A phenylalanine on a strand near the end of the target's chain sat where several parts of a small binder converged. The target was a bacterial CENP-V/GFA domain-containing protein, and its partner was a 94-residue minibinder.

The target sequence: MLYKGSCHCGKVAFEVEGELEGVVRCNCSICARKGALLWAVPHDKLTLVAWGDDLGRYTFGETKIAHRFCRTCGIHPFAEDTSEGGERSAYININCVIGPDPSTLSIFEFDGRAV

The starting binder: GETVRLRFAPHLSPAELKRTAEEAAPELRRIRRAWEAGRLSVDQSADRLAEIARRLRGRDGHDKIAAFIARHGARGVSAAIKMLIGIFAIRQNQ

Here is the predicted structure of the unmutated complex.
């Protein structure tokens, strides 16, 4: 199924091909602050359709994940593996996906603070 | 929708959890490849994914993932793979 999404202002917009499942809510420091619900997909299933100079980049810790955000409105629509290897993943914030109601999805709650 | 709560096994330190995720990540990628190629059954996939969940979350993690896949079949396998990829990304980035 093809899903469309964006940041709040629309300057970072994307499409994702896949099944919307395996959604994770994590209470770790970055995920809690973003309020994100994460959907892991193969990176080649994510297509950016608008981004330009508005697509920001934030890394921390082991720098294996780049958190991408809109420089204009501050929304984090997705994160991605920093490695360019063939099994590269993207982590979609489904709150930026147009259409799905998260209350209808199976949610995996992961306690990230214990680590 | 359904909520599955996954807590860490309290007997593992943060360093042990990170190392466990790092060691299991290549195995998870092999499972995904075999599943997408049609080389694993639902039952074979459930066994291997529940074992990965056991290494991170003990018996509770094992049983919850096994039950989830038993309830949802092939879609449960697909969902569990995506969920574990996301969790491992969080762990390995710490």
């Amino acid at each position: 199924m093809l899903y469309k999404g964006s940041c709040h202002c629309g300057k970072v917009a994307f499409e994702v091909e896949g099944e919307l499942e395996g959604v994770v809510r994590c209470n770790c420091s970055i995920c809690a602050r973003k309020g994100a619900l994460l959907w892991a997909v193969p990176h080649d299933k994510l297509t950016l359709v608008a981004w330009g100079d508005d697509l920001g980049r934030y890394t921390f810790g082991e720098t294996k994940i780049a958190h991408r955000f809109c420089r204009t409105c501050g929304i984090h629509p997705f994160a991605e593996d920093t490695s360019e290897g063939g099994e590269r993943s993207a982590y979609i914030n489904i709150n930026c996906v147009i259409g799905p109601d998260p209350s209808t999805l199976s949610i995996f709650e992961f306690d990230g603070r214990a680590v | 929708g359904e909520t599955v709560r996954l807590r860490f096994a309290p007997h593992l330190s943060p360093a042990e959890l990170k190392r466990t995720a790092e060691e299991a990540a290549p195995e998870l990628r092999r499972i995904r490849r075999a599943w997408e190629a049609g080389r694993l059954s639902v039952d074979q996939s459930a066994d291997r994914l529940a074992e990965i969940a056991r290494r991170l979350r003990g018996r509770d993690g094992h049983d919850k993932i096994a039950a989830f896949i038993a309830r949802h079949g092939a879609r449960g396998v697909s969902a569990a793979i995506k969920m574990l990829i996301g969790i491992f990304a969080i762990r390995q980035n710490q």

That phenylalanine was F110. The binder's only strand paired with the target's backbone around it, while binder helix 4 lay across target V24, C26, A40 and Y91. Every structure here was predicted and every binding outcome inferred from those models, with nothing measured.

The first trial introduced F68W and A79S, and what came back was no real shift in predicted binding. On helix 3, the tryptophan kept target S106 but lost F108, while the serine on helix 4 rested against target E21 as alanine had. The starting binder remained the best design so far.

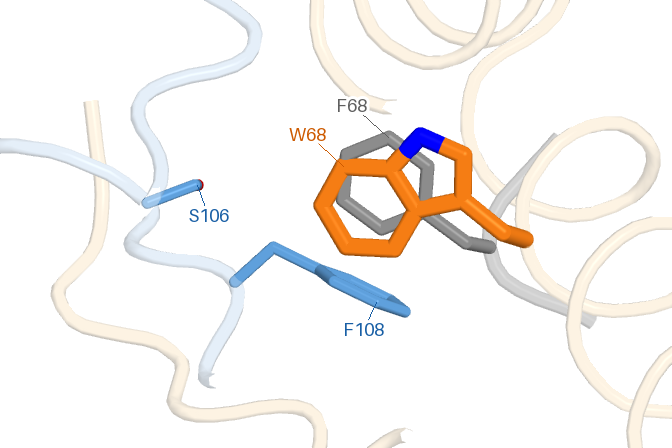
F68W beside target S106 and F108, with the old side chain in gray, the new one in orange and target residues in blue. Only one of the repeated predictions is pictured each time, with dashes for its possible hydrogen bonds; the description keeps to bonds found in a majority of the models.

For A89Y, the computed verdict was detrimental. This helix 4 alanine had touched target I65 and Y91, and tyrosine also reached L38 and H67. However, binder K18 lost its salt bridge to target E62, and binder N93 lost a hydrogen bond, suggesting that the ring disturbed the surrounding fit.

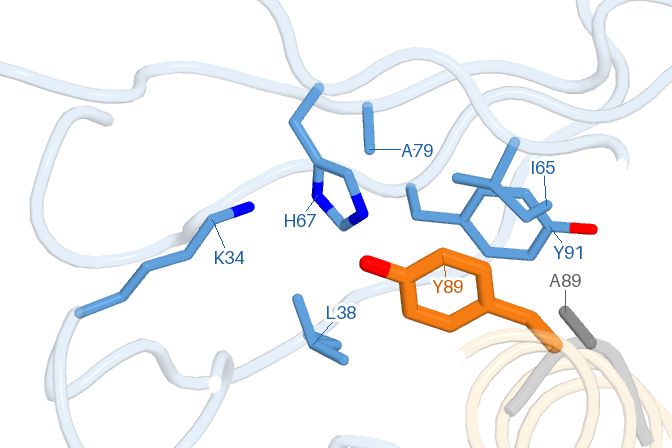
A89Y among target L38, I65, H67 and Y91.

With I65W in the binder, predicted binding deteriorated relative to the best design so far. Isoleucine had only grazed target F108 from helix 3, whereas tryptophan pressed against it. The added bulk may have strained the strand pairing, since binder L6 lost its backbone hydrogen bond to target D111.

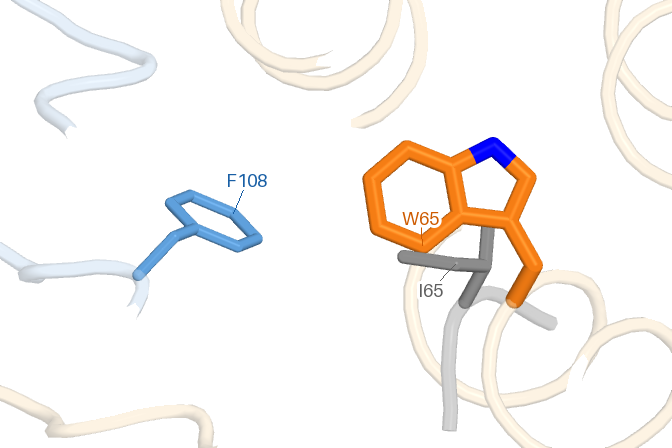
Binder I65W next to target F108.

Pairing P14Y with N93F probably made a worse binder, going by the prediction. At the end of helix 4, N93 had hydrogen-bonded to the target backbone at F60 and from E62 through I65. Phenylalanine traded that network for packing against target I65 and H67, while Y14 on helix 1 gave up proline's contact with target V115. Either loss could have mattered.

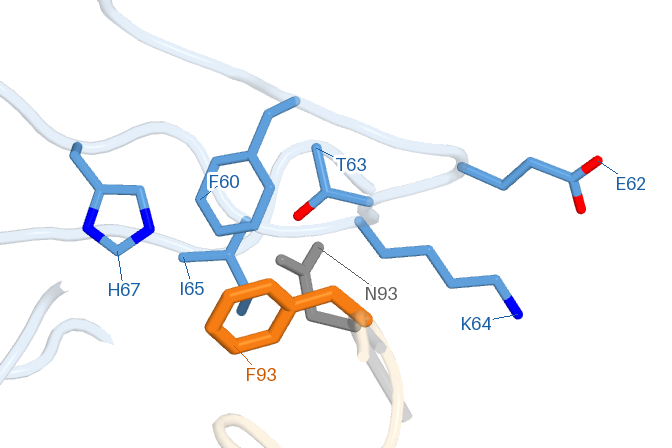
N93F with target F60, E62, T63, K64, I65 and H67.

Introducing A89V and I90L brought a large decline in predicted binding. V89 kept alanine's partners, but the neighbouring leucine touched target C26 and C31 where isoleucine had spanned C26 and F110. Different branching at position 90 may have spoiled the fit, though the trial did not separate the replacements.

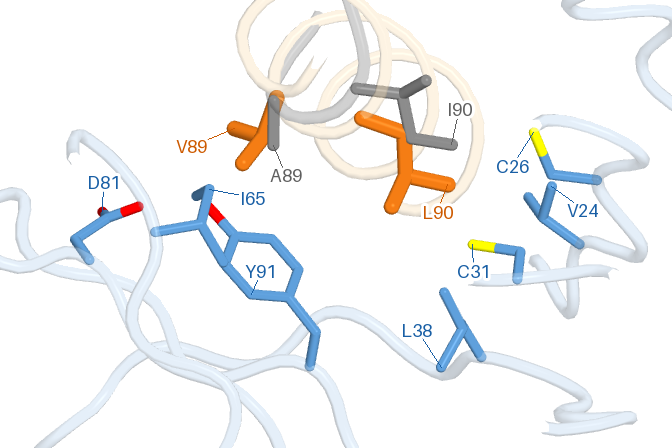
I90L and A89V near target C26, C31, I65 and Y91.

The modelled verdict on E2T with A79N was unfavourable. T2 preserved the backbone pairing with target I107, and N79 added hydrogen bonds to target E21 and G22. Farther away, binder R91 came off target F110 and binder P14 off V115, so the local gains may have come at a wider cost.

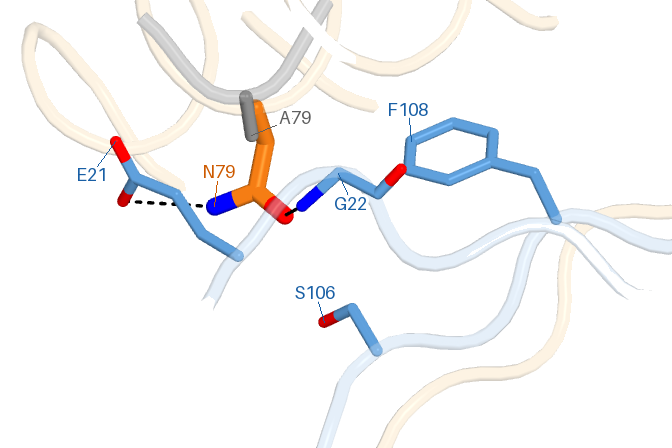
A79N beside target E21, G22, S106 and F108.

With R29L, predicted binding stayed about level with the best design so far. The arginine on helix 1 had formed a salt bridge with target E87, which leucine hardly reached. That bridge appeared dispensable, perhaps because binder R33 also paired with E87. No replacement had yet been kept.

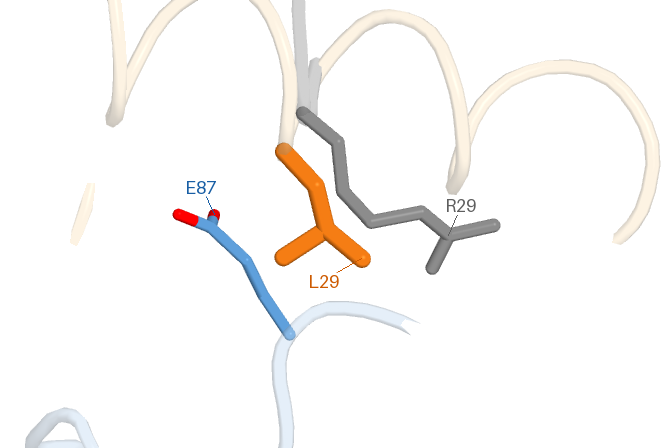
R29L opposite target E87.

F8P came out of the prediction as probably a better binder. In the loop after the binder's strand, phenylalanine had touched target F110, D111, A114 and V115, and proline kept only D111. Meanwhile, binder L6 settled against target F110, binder I65 against F108, and binder R57 bonded to the D111 backbone. A smaller, stiffer residue may have helped its neighbours seat. F8P was carried forward.

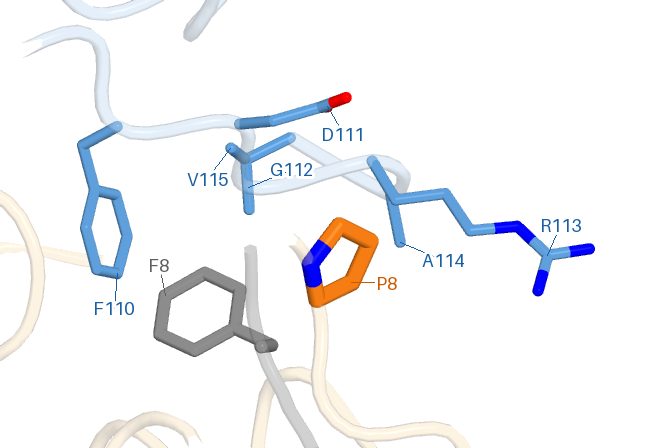
F8P alongside the target stretch from F110 to V115.

Adding E2D and P14I produced a steep fall in predicted binding. D2 retained glutamate's contacts with target S106 and I107, and I14 leaned on target V115, which proline now only brushed. These contacts did not explain the fall.

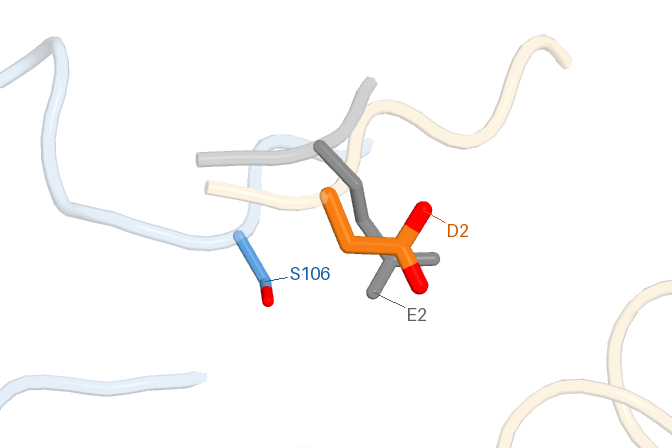
E2D next to target S106.

For V4P with P10A, the computed verdict was strongly detrimental. V4 had paired with the backbone of target I107 and E109 and touched F108. Proline lost all of this, and binder G1 and E2 lost their backbone bonds too. Loop position 10 had no lasting target contact either way. Proline lacks the amide hydrogen used in strand pairing, making V4P the likelier cause, although it was not tested alone.

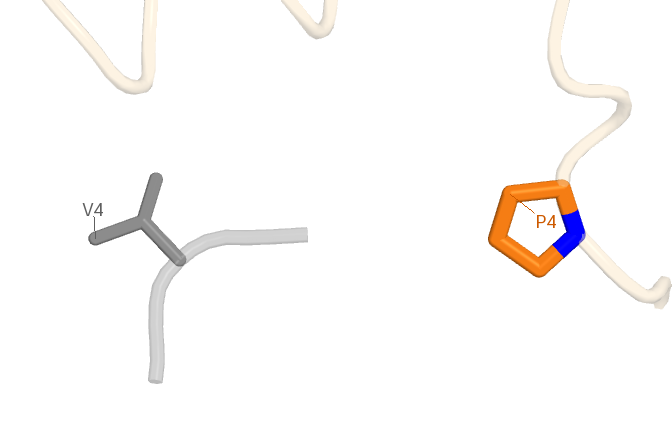
V4P with the old binder laid onto the new pose and no target residue close enough to draw.

With G86V, predicted binding improved on the best design so far. Glycine had scarcely met target A40 and Y91 from helix 4, whereas valine nestled against V24, L38 and A40. It plausibly filled a hydrophobic gap, outweighing a few contacts lost elsewhere. G86V joined F8P.

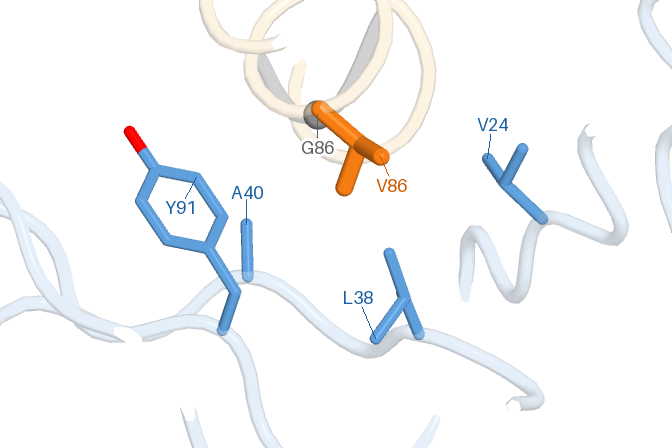
G86V among target V24, L38, A40 and Y91.

R75Y was modelled as probably a worse binder, and was set aside. Tyrosine still touched target E21 from helix 4 but could not reproduce arginine's salt bridge, suggesting that charge mattered here. Binder L6 also slipped off target F110.

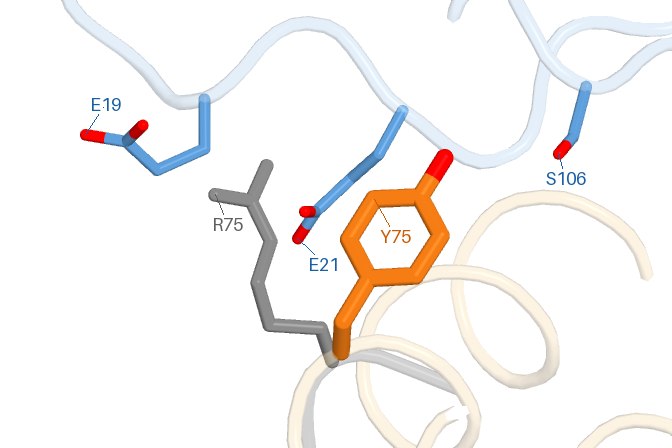
R75Y near target E19, E21 and S106.

Introducing R57F and F88I gave an improvement in predicted binding. On helix 2, phenylalanine surrendered arginine's hydrogen bond to target D111 but stayed against F110, an agreeable neighbour for a nonpolar ring. Binder L6 regained its backbone bond to D111, and P8 reached F110. Position 88 on helix 4 made no consistent target contact before or after, though an effect within the binder remained possible. Both replacements were kept.

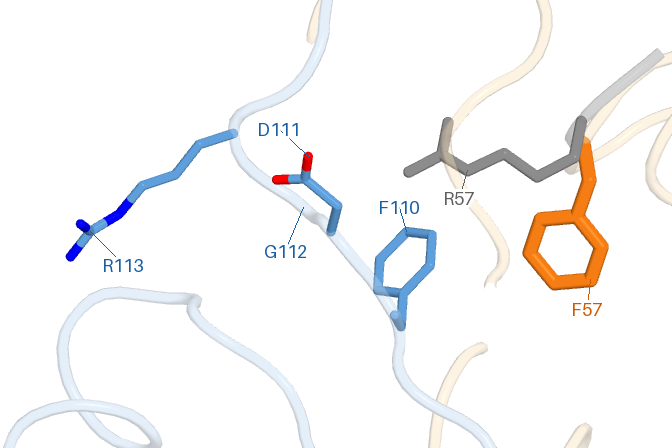
R57F beside target F110, D111, G112 and R113.

The computed verdict on R91K was inconsequential. Lysine lay against target F110 from helix 4 as arginine had, consistent with either long side chain serving there. Binder R32 lost its salt bridge to target E87 at no evident cost, and R91 stayed.

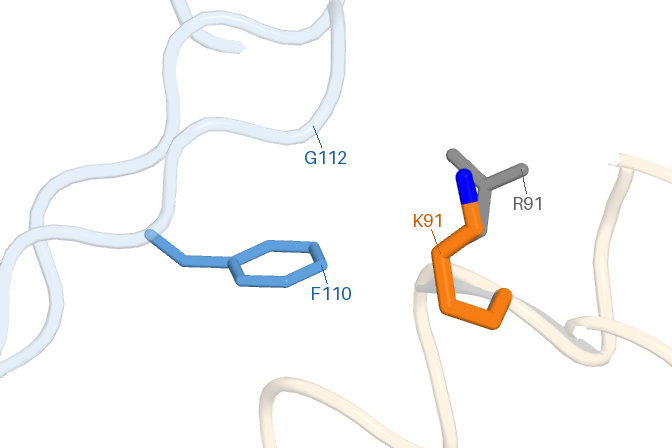
R91K with target F110 and G112.

With R29H, predicted binding was essentially unchanged from the best design so far. Histidine exchanged the salt bridge to target E87 for a hydrogen bond, again suggesting that this position did not need a full charge. It was not retained.

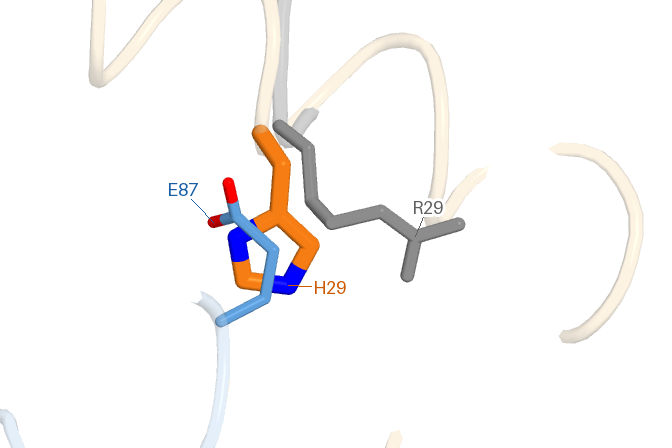
R29H facing target E87.

F57L with A89I was probably a neutral change, according to the prediction. Leucine maintained the contact with target F110, hinting that an aromatic ring was optional. I89 added target I65 to alanine's contact with Y91, while binder V86 lost target A40. Neither replacement was carried forward.

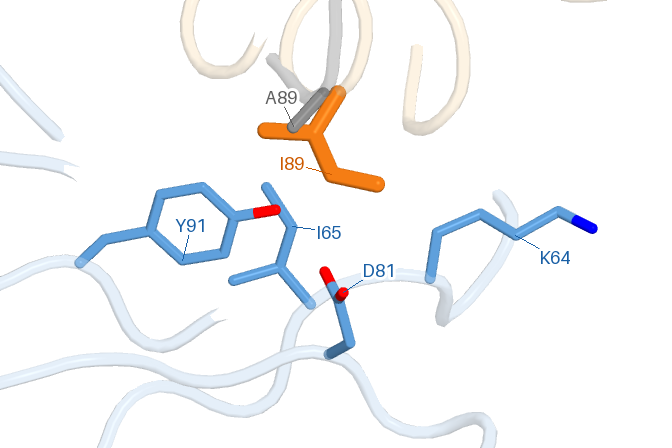
A89I among target K64, I65, D81 and Y91.

Introducing R7M yielded no appreciable shift in predicted binding. This loop residue switched from touching target A114 to touching D111, apparently an even trade, and arginine was kept.

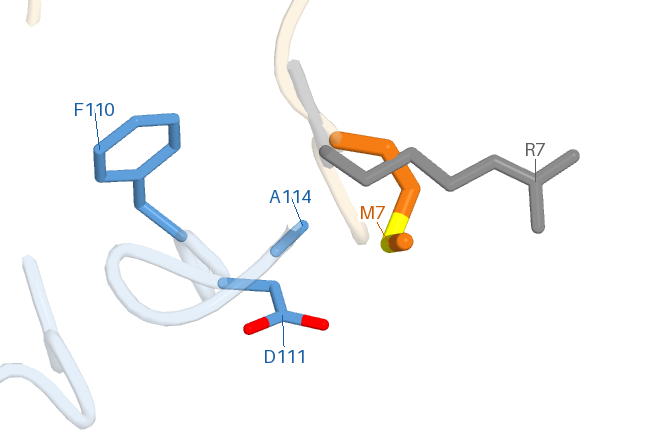
R7M near target F110, D111 and A114.

The best design overall carried F8P, R57F, G86V and F88I, and its predicted binding ranked far above that of the start.

Its sequence: GETVRLRPAPHLSPAELKRTAEEAAPELRRIRRAWEAGRLSVDQSADRLAEIARRLFGRDGHDKIAAFIARHGARGVSAAIKMLIVIIAIRQNQ

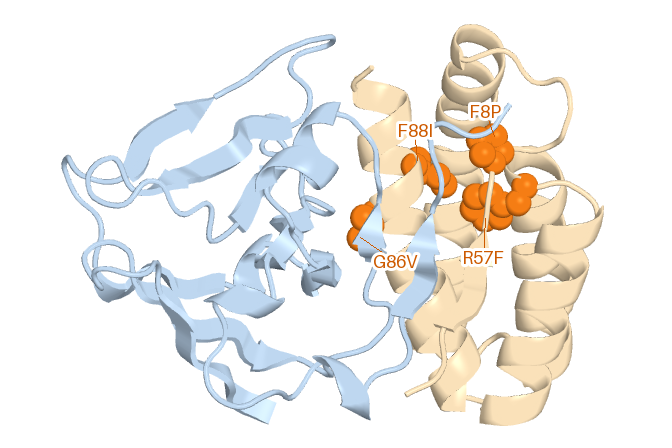
The final complex, with the target in pale blue, the binder in pale orange and side chains that differ from the start as orange spheres.

For this target, the predictions favoured a binder whose positions 2, 4 and 6 paired backbone to backbone with target I107, E109 and D111, followed by proline at loop position 8. They also favoured nonpolar cover for the target's strand phenylalanines: binder I65, F68 and M83 around F108, and binder P8, F57 and I87 around F110. On helix 4, the preferred pattern was valine at 86 against target V24, L38 and A40, a modest aliphatic side chain at 89 and isoleucine at 90. Polar residues flanked it, with positive charge at 75 and 82 near target E21 and asparagine at 93 bonding to the target's loop backbone.

Binder positions 7 and 29 had room for variation, and 91 accepted lysine. The predictions argued against large rings at 65 and 89 and against losing the charge at 75. On the less certain evidence of paired replacements, they also discouraged proline within the strand and disturbing I90 or N93. Extra bulk was favoured where it seemed to fill a gap while leaving the existing hydrogen bonds intact.